Notes on a two-helix minibinder for alpha-soluble NSF attachment protein from Schistosoma haematobium

The target is alpha-soluble NSF attachment protein, and the stretch used here may be only one domain of it: MDENEKKARELIAEAQKKNKKGFFSFGLGSFFTFHFSSDKTDEVISLYEKAGNCFKMAHNWTEAGNAFLEAANLSLSQKSKHDAATHYVNASLVFKKDDPKKSIQCLTKAIEIYTEMGRFTIAAKHHMTIAEICEKDLVDIEQAIRHYEQAADYYKGEESSSSAMKCQLAVAQLASQLGQCDKAANLFEEV
The binder is a 63-residue minibinder, and its starting sequence was: SKKIKRLERHAKKLKRKLKRAQENGSSKEYIQIIQEFLELALQMLIQAKIEDARRQRKGHKHN

This is the structural model for those sequences.
């Protein structure tokens, strides 16, 4: 067993134990337990993040993604939106290697969070990433077009015309590939 | 055909837009994007002309 994988599994086991024991600790002293609950949950999140990085170093992409997902879900439950989105993106990057559909699910969660935060340029970038996965890994050209269109709309709203035009070019190229010549030609008019 | 004429108009517009962008010193990124749109329009035009020629041959065979 890889040394990094061994360390990652030890970190996961520690995170799981601390998560369970935190429930018992909190039942006996709710006022002081509330403060420790927040600190302990942050520690559990950190353990999952460290485990994810160790699995990534071991090239165990699936377990790295699962560890980052646990960190993301816990961060979201604490209403730490920025941290949750970061962990979802980290999960998506490693899932892309072995499980492109799960990568898309993680990116979708990150987009929802960034959109709620008004971070539309970052959301647009992640729509482009989903479109690329659809195009290249899933060969789902229609889904790729829809995500490039969403990215273009976000970039237009942010007055980022060069980035919007890149997305529109991708739509025109993919639409032409599908035989949707009217759709591609309509984009020639827009630019 | 209507498709061919539409694509010819778009290619002409894109050629003029590209020339204007080069003369006006537009960004390299913008110029490259317009070049790629023009290349796509020309590819679609060539394919439309091939398809039109094939349809005319099929129509001639039936007569």
């Amino acid at each position: 067993m890889d040394e990094n994988e061994k360390k990652a599994r030890e970190l996961i086991a520690e995170a799981q134990k601390k998560n369970k024991k935190g429930f018992f600790s909190f039942g006996l002293g709710s006022f002081f337990t509330f403060h420790f609950s927040s600190d302990k949950t942050d520690e559990v999140i950190s353990l999952y993040e460290k485990a994810g990085n160790c699995f990534k170093m071991a090239h165990n992409w699936t377990e790295a993604g699962n560890a980052f997902l646990e960190a993301a879900n816990l961060s979201l439950s604490q209403k730490s939106k920025h941290d949750a989105a970061t962990h979802y993106v980290n999960a998506s990057l490693v899932f892309k290697k072995d499980d492109p559909k799960k990568s898309i699910q993680c990116l979708t969660k990150a987009i929802e969070i960034y959109t709620e935060m008004g971070r539309f340029t970052i959301a647009a970038k992640h729509h482009m990433t989903i479109a690329e996965i659809c195009e290249k890994d899933l060969v789902d050209i229609e889904q790729a077009i829809r995500h490039y269109e969403q990215a273009a709309d976000y970039y237009k709203g942010e007055e980022s015309s060069s980035s919007a035009m890149k997305c529109q070019l991708a739509v025109a190229q993919l639409a032409s590939q599908l035989g949707q010549c009217d759709k591609a030609a309509n984009l020639f008019e827009e630019v | 055909s209507k498709k061919i004429k539409r694509l010819e108009r778009h290619a002409k517009k894109l050629k003029r837009k590209l020339k204007r962008a080069q003369e006006n010193g537009s960004s390299k990124e913008y110029i490259q994007i317009i070049q790629e749109f023009l290349e796509l329009a020309l590819q679609m035009l060539i394919q439309a002309k091939i398809e039109d020629a094939r349809r005319q041959r099929k129509g001639h065979k039936h007569n």

In its family, this protein helps the ATPase NSF take apart spent SNARE complexes. The binder laid two helices against a mostly helical patch of the target. Binder helix 1 ran along target residues C181 to V191. There, binder R6 formed salt bridges with D182 and E189, hydrogen-bonded to N186 and packed against A185, while K17 hydrogen-bonded to the backbone of V191, a loop residue. Binder helix 2 covered target residues from S162 to S176 and also reached F188. Its E29 paired with K166, and I33, F37, L40 and M44 supplied most of the nonpolar surface. Target F188 sat in the middle, touched from both binder helices.

Structures and outcomes alike were computed, with the effect of each sequence change inferred from a predicted complex; nothing was measured. Each step below was judged against the incumbent, the best design so far, beginning with the starting design.

The first step was I33D. In the incumbent, binder I33 lay on helix 2 against target M165 and K166. Scored I33D. Verdict: a large predicted loss, and the incumbent stayed. The model did not settle on a trustworthy placement, so the contacts of D33 cannot be read. A likely reason is that a charged carboxylate is a poor partner for the nonpolar side chain of M165.

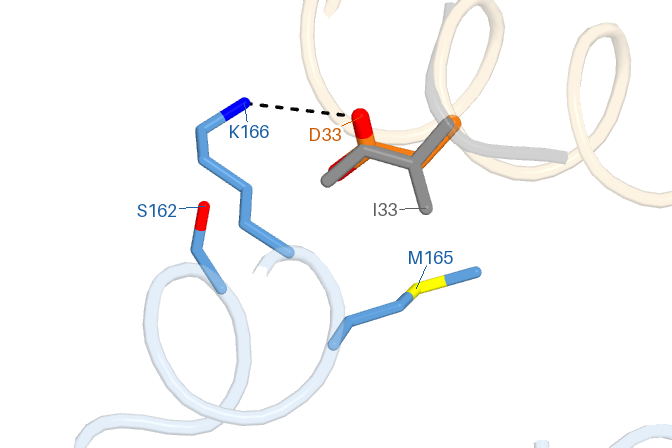
Close-up of I33D, with the old side chain in gray, the new one in orange and target residues S162, M165 and K166 in blue. The close-ups each come from a single predicted structure, whose polar contacts are dashed; a bond that most other predictions lack is treated as absent in the text.

The next step joined two helix 1 edits, R6K/L14N. Binder R6 held the salt bridges to D182 and E189 described above, and L14 packed against F188. The R6K/L14N variant was predicted to associate with the target far less readily than the incumbent, which was kept. K6 retained only the hydrogen bond to N186, and N14 had no lasting contact. Lost charge pairing and lost nonpolar contact could each have contributed, and the pair does not show which mattered more.

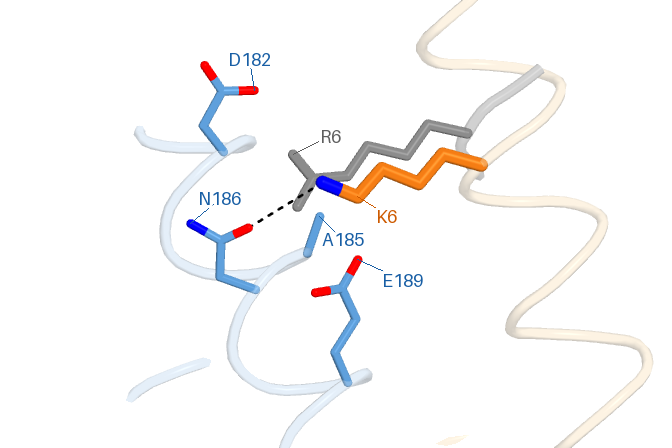
Close-up of R6K, with the old side chain in gray, the new one in orange and target residues D182, A185, N186 and E189 in blue.

L40F came next. Binder L40, on helix 2, packed against target A172, Q173 and F188. For the binder in complex with the target, L40F was predicted to be a strongly affinity-reducing change, so the incumbent held. The variant's pose was too uncertain to give contacts. Phenylalanine is also nonpolar, so the likelier problem is size: the larger ring may not fit where leucine did.

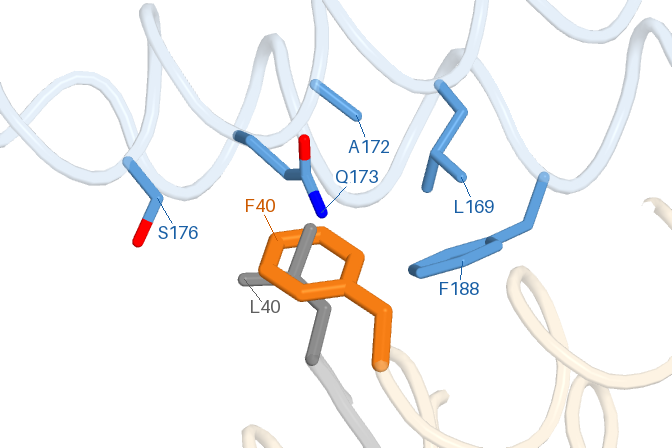
Close-up of L40F, with the old side chain in gray, the new one in orange and target residues L169, A172, Q173, S176 and F188 in blue.

F37D changed another helix 2 residue. Binder F37 packed against target Q168, L169, F188 and V191, a broad set of contacts for one side chain. Computationally, the binder carrying F37D bound very unfavorably compared with the incumbent, which remained in place. Again no reliable pose emerged. The probable cause is a negative charge placed among largely nonpolar neighbors.

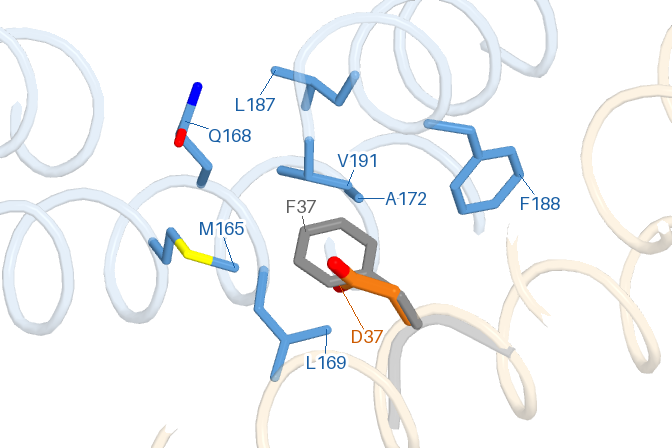
Close-up of F37D laid onto the earlier design's pose, with the old side chain in gray, the new one in orange and target residues M165, Q168, L169, A172, L187, F188 and V191 in blue.

The following step paired H10Y/M44V, one edit on each helix. Binder H10 packed against target F188 and E189; M44 reached S176, C181, A184 and F188. H10Y/M44V vs. the incumbent, in predicted binding: a plain advantage to the incumbent, which stayed. Y10 kept both of its neighbors and added a hydrogen bond to E189, but V44 touched only C181 and F188. Elsewhere, R6 lost its packing on A185 and E29 its hydrogen bond to S162, while I34 gained contact with M165. The shorter valine may have left a gap, though the pair does not isolate its effect.

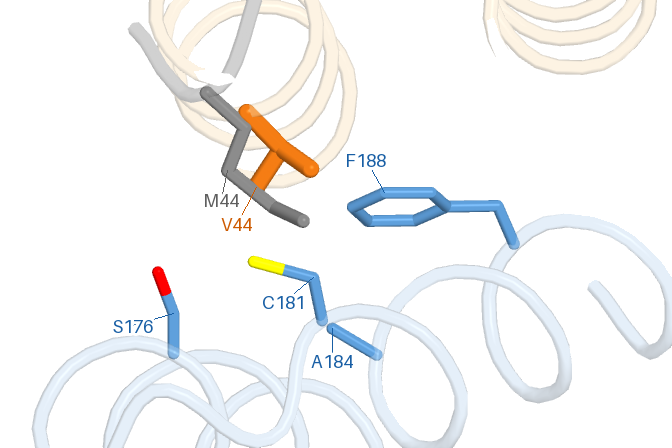
Close-up of M44V, with the old side chain in gray, the new one in orange and target residues S176, C181, A184 and F188 in blue.

K13R altered a helix 1 residue that had no lasting contact with the target. Scored K13R. Verdict: a plain predicted gain, and the variant became the incumbent. R13 hydrogen-bonded to the backbone of target F188. Arginine's larger hydrogen-bonding group probably made that contact easier to reach.

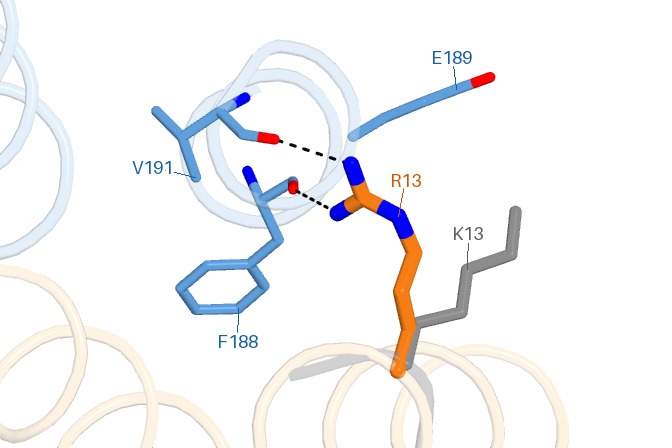
Close-up of K13R, with the old side chain in gray, the new one in orange and target residues F188, E189 and V191 in blue.

With R13 in place, the next step returned to position 10 with H10W. Binder H10 still lay against target F188 and E189. The H10W variant was predicted to associate far less readily than the incumbent, so H10 was retained. W10 packed against A185 and F188 but gave up E189. The large indole may be too bulky for this spot.

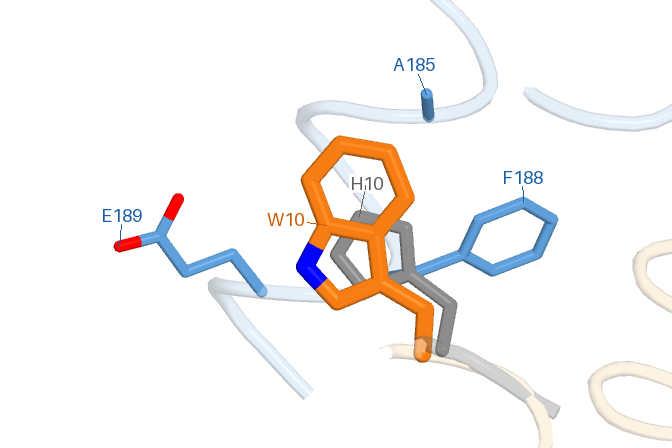
Close-up of H10W, with the old side chain in gray, the new one in orange and target residues A185, F188 and E189 in blue.

L7V/F37Y followed. Binder L7, on helix 1, only grazed target F188, while F37 kept its contacts with Q168, L169, F188 and V191. For the binder in complex with the target, L7V/F37Y was predicted to be a strongly affinity-reducing change, and the incumbent stood. V7 had no lasting contact. Y37 hydrogen-bonded to the backbone of M165 and L169 and still packed against L169, F188 and V191, but not Q168. Perhaps the added hydroxyl cost more in a nonpolar setting than its hydrogen bonds returned, although L7V may have contributed.

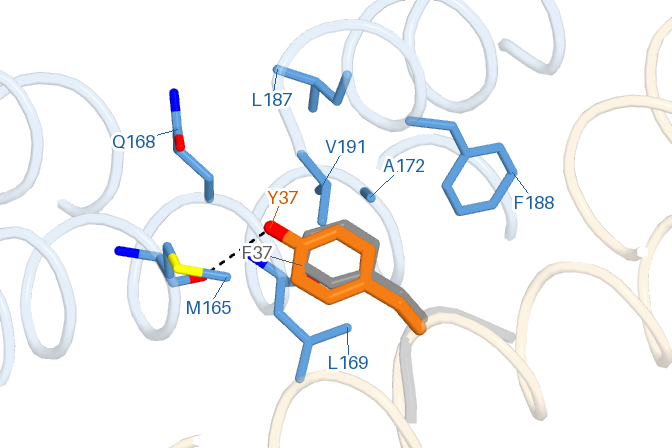
Close-up of F37Y, with the old side chain in gray, the new one in orange and target residues M165, Q168, L169, A172, L187, F188 and V191 in blue.

K3R was an edit near the start of helix 1. K3 had packed against target C181 in the starting design, but had no lasting contact in the current incumbent. Computationally, the binder carrying K3R bound comparably to the incumbent, which was kept. R3 made only a marginal contact with C181. Both side chains are long and positively charged, so a small effect is unsurprising.

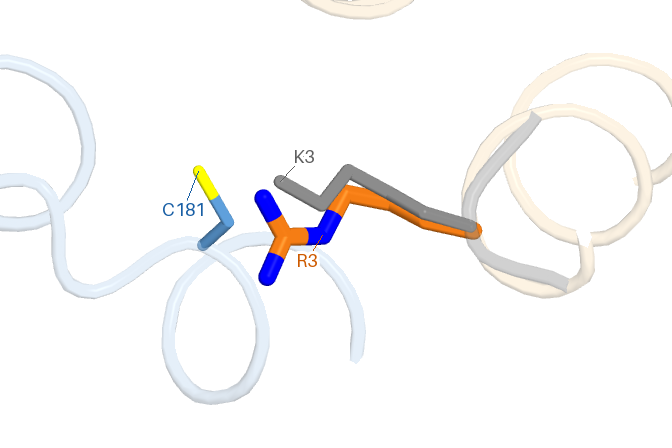
Close-up of K3R, with the old side chain in gray, the new one in orange and target residue C181 in blue.

I33L/L38Y then changed two helix 2 residues. Binder I33 packed against target M165 and K166, and L38 had no lasting contact. I33L/L38Y vs. the incumbent, in predicted binding: a plain advantage to the variant, which was carried forward. L33 kept the same two neighbors, Y38 still touched nothing lasting, and the neighboring I34 now packed against M165. These contacts do not fully explain the gain, nor do they divide it between the two edits.

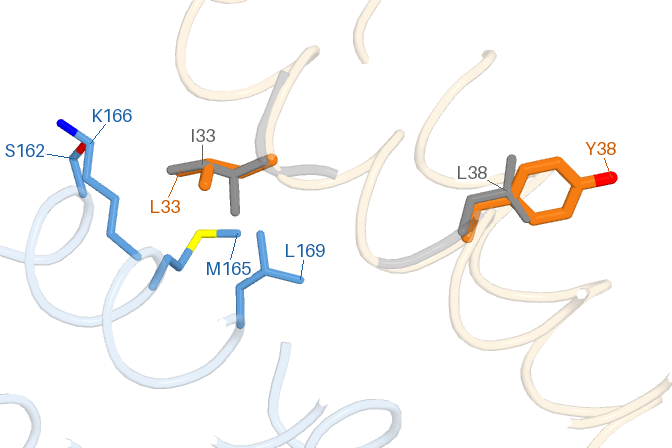
Close-up of I33L/L38Y, with the old side chains in gray, the new ones in orange and target residues S162, M165, K166 and L169 in blue.

L40H/M44F was the next pair. Binder L40 packed against target A172, Q173 and F188, and M44 against S176, C181, A184 and F188. Scored L40H/M44F. Verdict: a large predicted loss, with the incumbent unchanged. No dependable pose was found. Polar histidine in place of leucine is one plausible cause, and the rigid ring at position 44 is another.

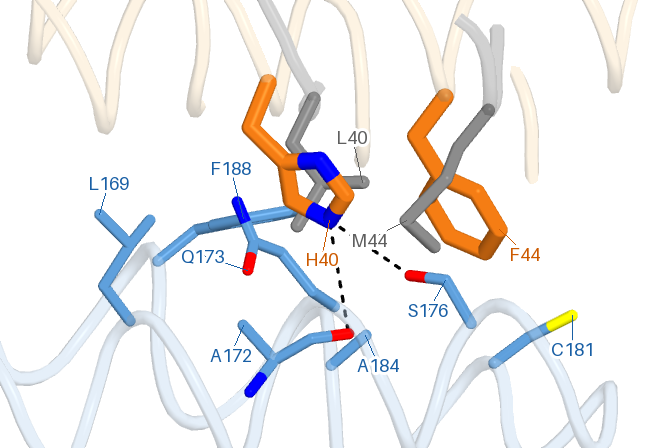
Close-up of L40H/M44F, with the old side chains in gray, the new ones in orange and target residues L169, A172, Q173, S176, C181, A184 and F188 in blue.

K3R was scored again, now on the newer incumbent, where K3 once more packed against target C181. The K3R variant was predicted to associate about as readily as the incumbent, and K3 stayed. R3 again made only slight contact with C181. The retained positive charge may be why so little changed.

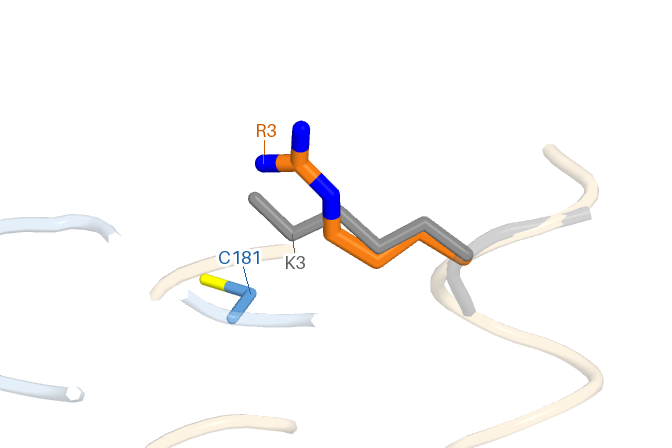
Close-up of K3R in the newer design, with the old side chain in gray, the new one in orange and target residue C181 in blue.

R6W/F37L touched both helices. In this incumbent, binder R6 formed a salt bridge with target D182, packed against A185 and hydrogen-bonded to N186, and F37 kept its four neighbors. For the binder in complex with the target, R6W/F37L was predicted to be a strongly affinity-reducing change, so neither edit was kept. The pose was again unreliable. Tryptophan cannot replace arginine's charge opposite D182, which may account for part of the loss; the share due to F37L is unknown.

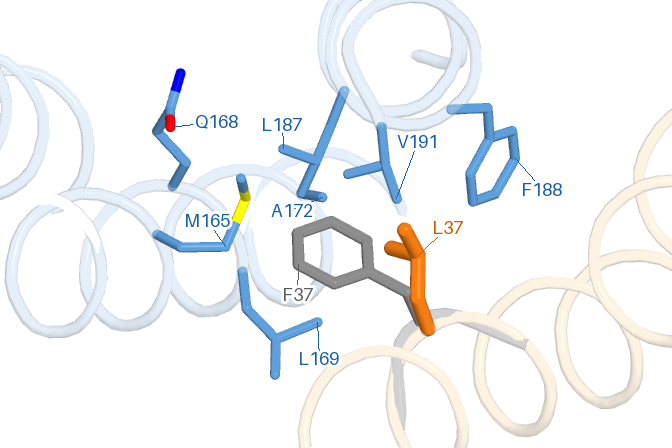
Close-up of F37L, with the old side chain in gray, the new one in orange and target residues M165, Q168, L169, A172, L187, F188 and V191 in blue.

S26D lay in the loop between the binder's helices, where S26 had no lasting contact with the target. Computationally, the binder carrying S26D bound comparably to the incumbent, which remained. D26 had no lasting contact either, consistent with a position away from the interface.

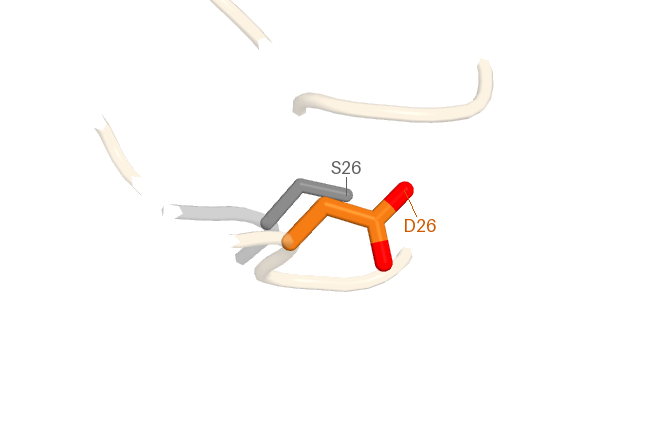
Close-up of S26D, with the old side chain in gray and the new one in orange; no target residue is close enough to be drawn.

H10V brought another edit to position 10, where H10 now packed against target A185, F188 and E189. H10V vs. the incumbent, in predicted binding: a plain advantage to the variant, which became the new incumbent. V10 kept F188 and E189 but not A185, and R13 gained a hydrogen bond to the backbone of E189. A compact nonpolar side chain probably suits the space beside F188 better than histidine or the larger aromatics.

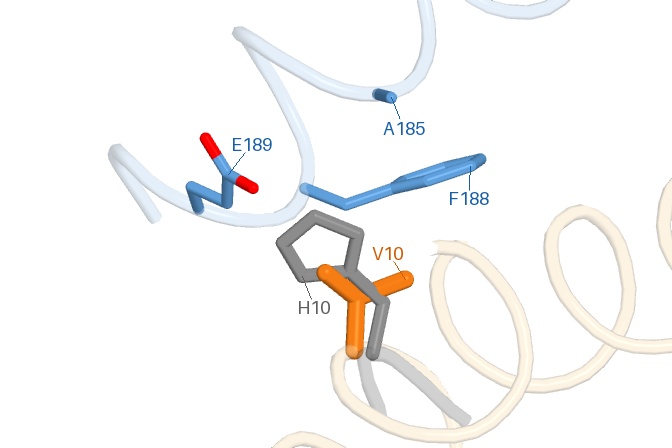
Close-up of H10V, with the old side chain in gray, the new one in orange and target residues A185, F188 and E189 in blue.

That variant was the overall best, carrying H10V, K13R, I33L and L38Y, and it was predicted to be far better than the starting design: SKKIKRLERVAKRLKRKLKRAQENGSSKEYIQLIQEFYELALQMLIQAKIEDARRQRKGHKHN

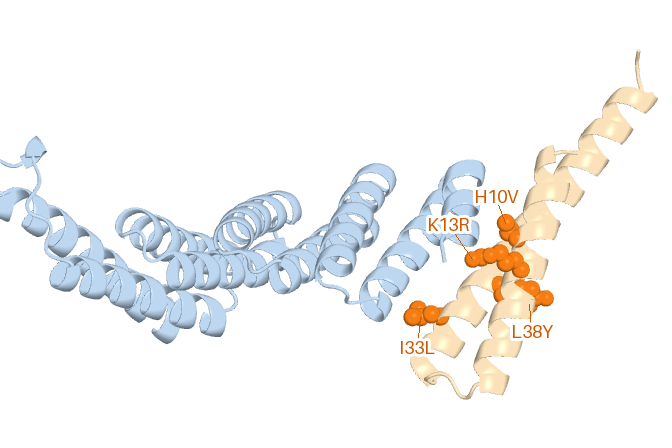
The whole final complex, with the target in pale blue, the binder in pale orange and the side chains that differ from the start as orange spheres.

For this target, the predictions favor a nonpolar seam on binder helix 2, centered on target F188 and running along M165, L169 and A172. Position 37 favors phenylalanine: aspartate alone fared very badly, and tyrosine and leucine also did, though each came with a second edit. Position 40 favors leucine over phenylalanine, and probably over histidine. Position 44 seems best left as methionine, but valine and phenylalanine were only seen in pairs. Position 33 needs a nonpolar side chain; isoleucine and leucine both served, and aspartate did not.

On helix 1, the predictions favor a compact nonpolar residue at position 10, with valine ahead of histidine and tryptophan far behind. They also favor arginine at 13, where it can reach the target's backbone around F188 and E189. Arginine at 6, facing acidic D182 and E189, and leucine at 14 look worth keeping, though their edits were never isolated. K17 and E29 make sensible polar contacts that no edit tested. Position 3 accepts lysine or arginine, and loop position 26 accepts serine or aspartate, so neither offers much leverage. Above all, avoid putting charge into the nonpolar seam, or assuming that a larger ring will fill it better.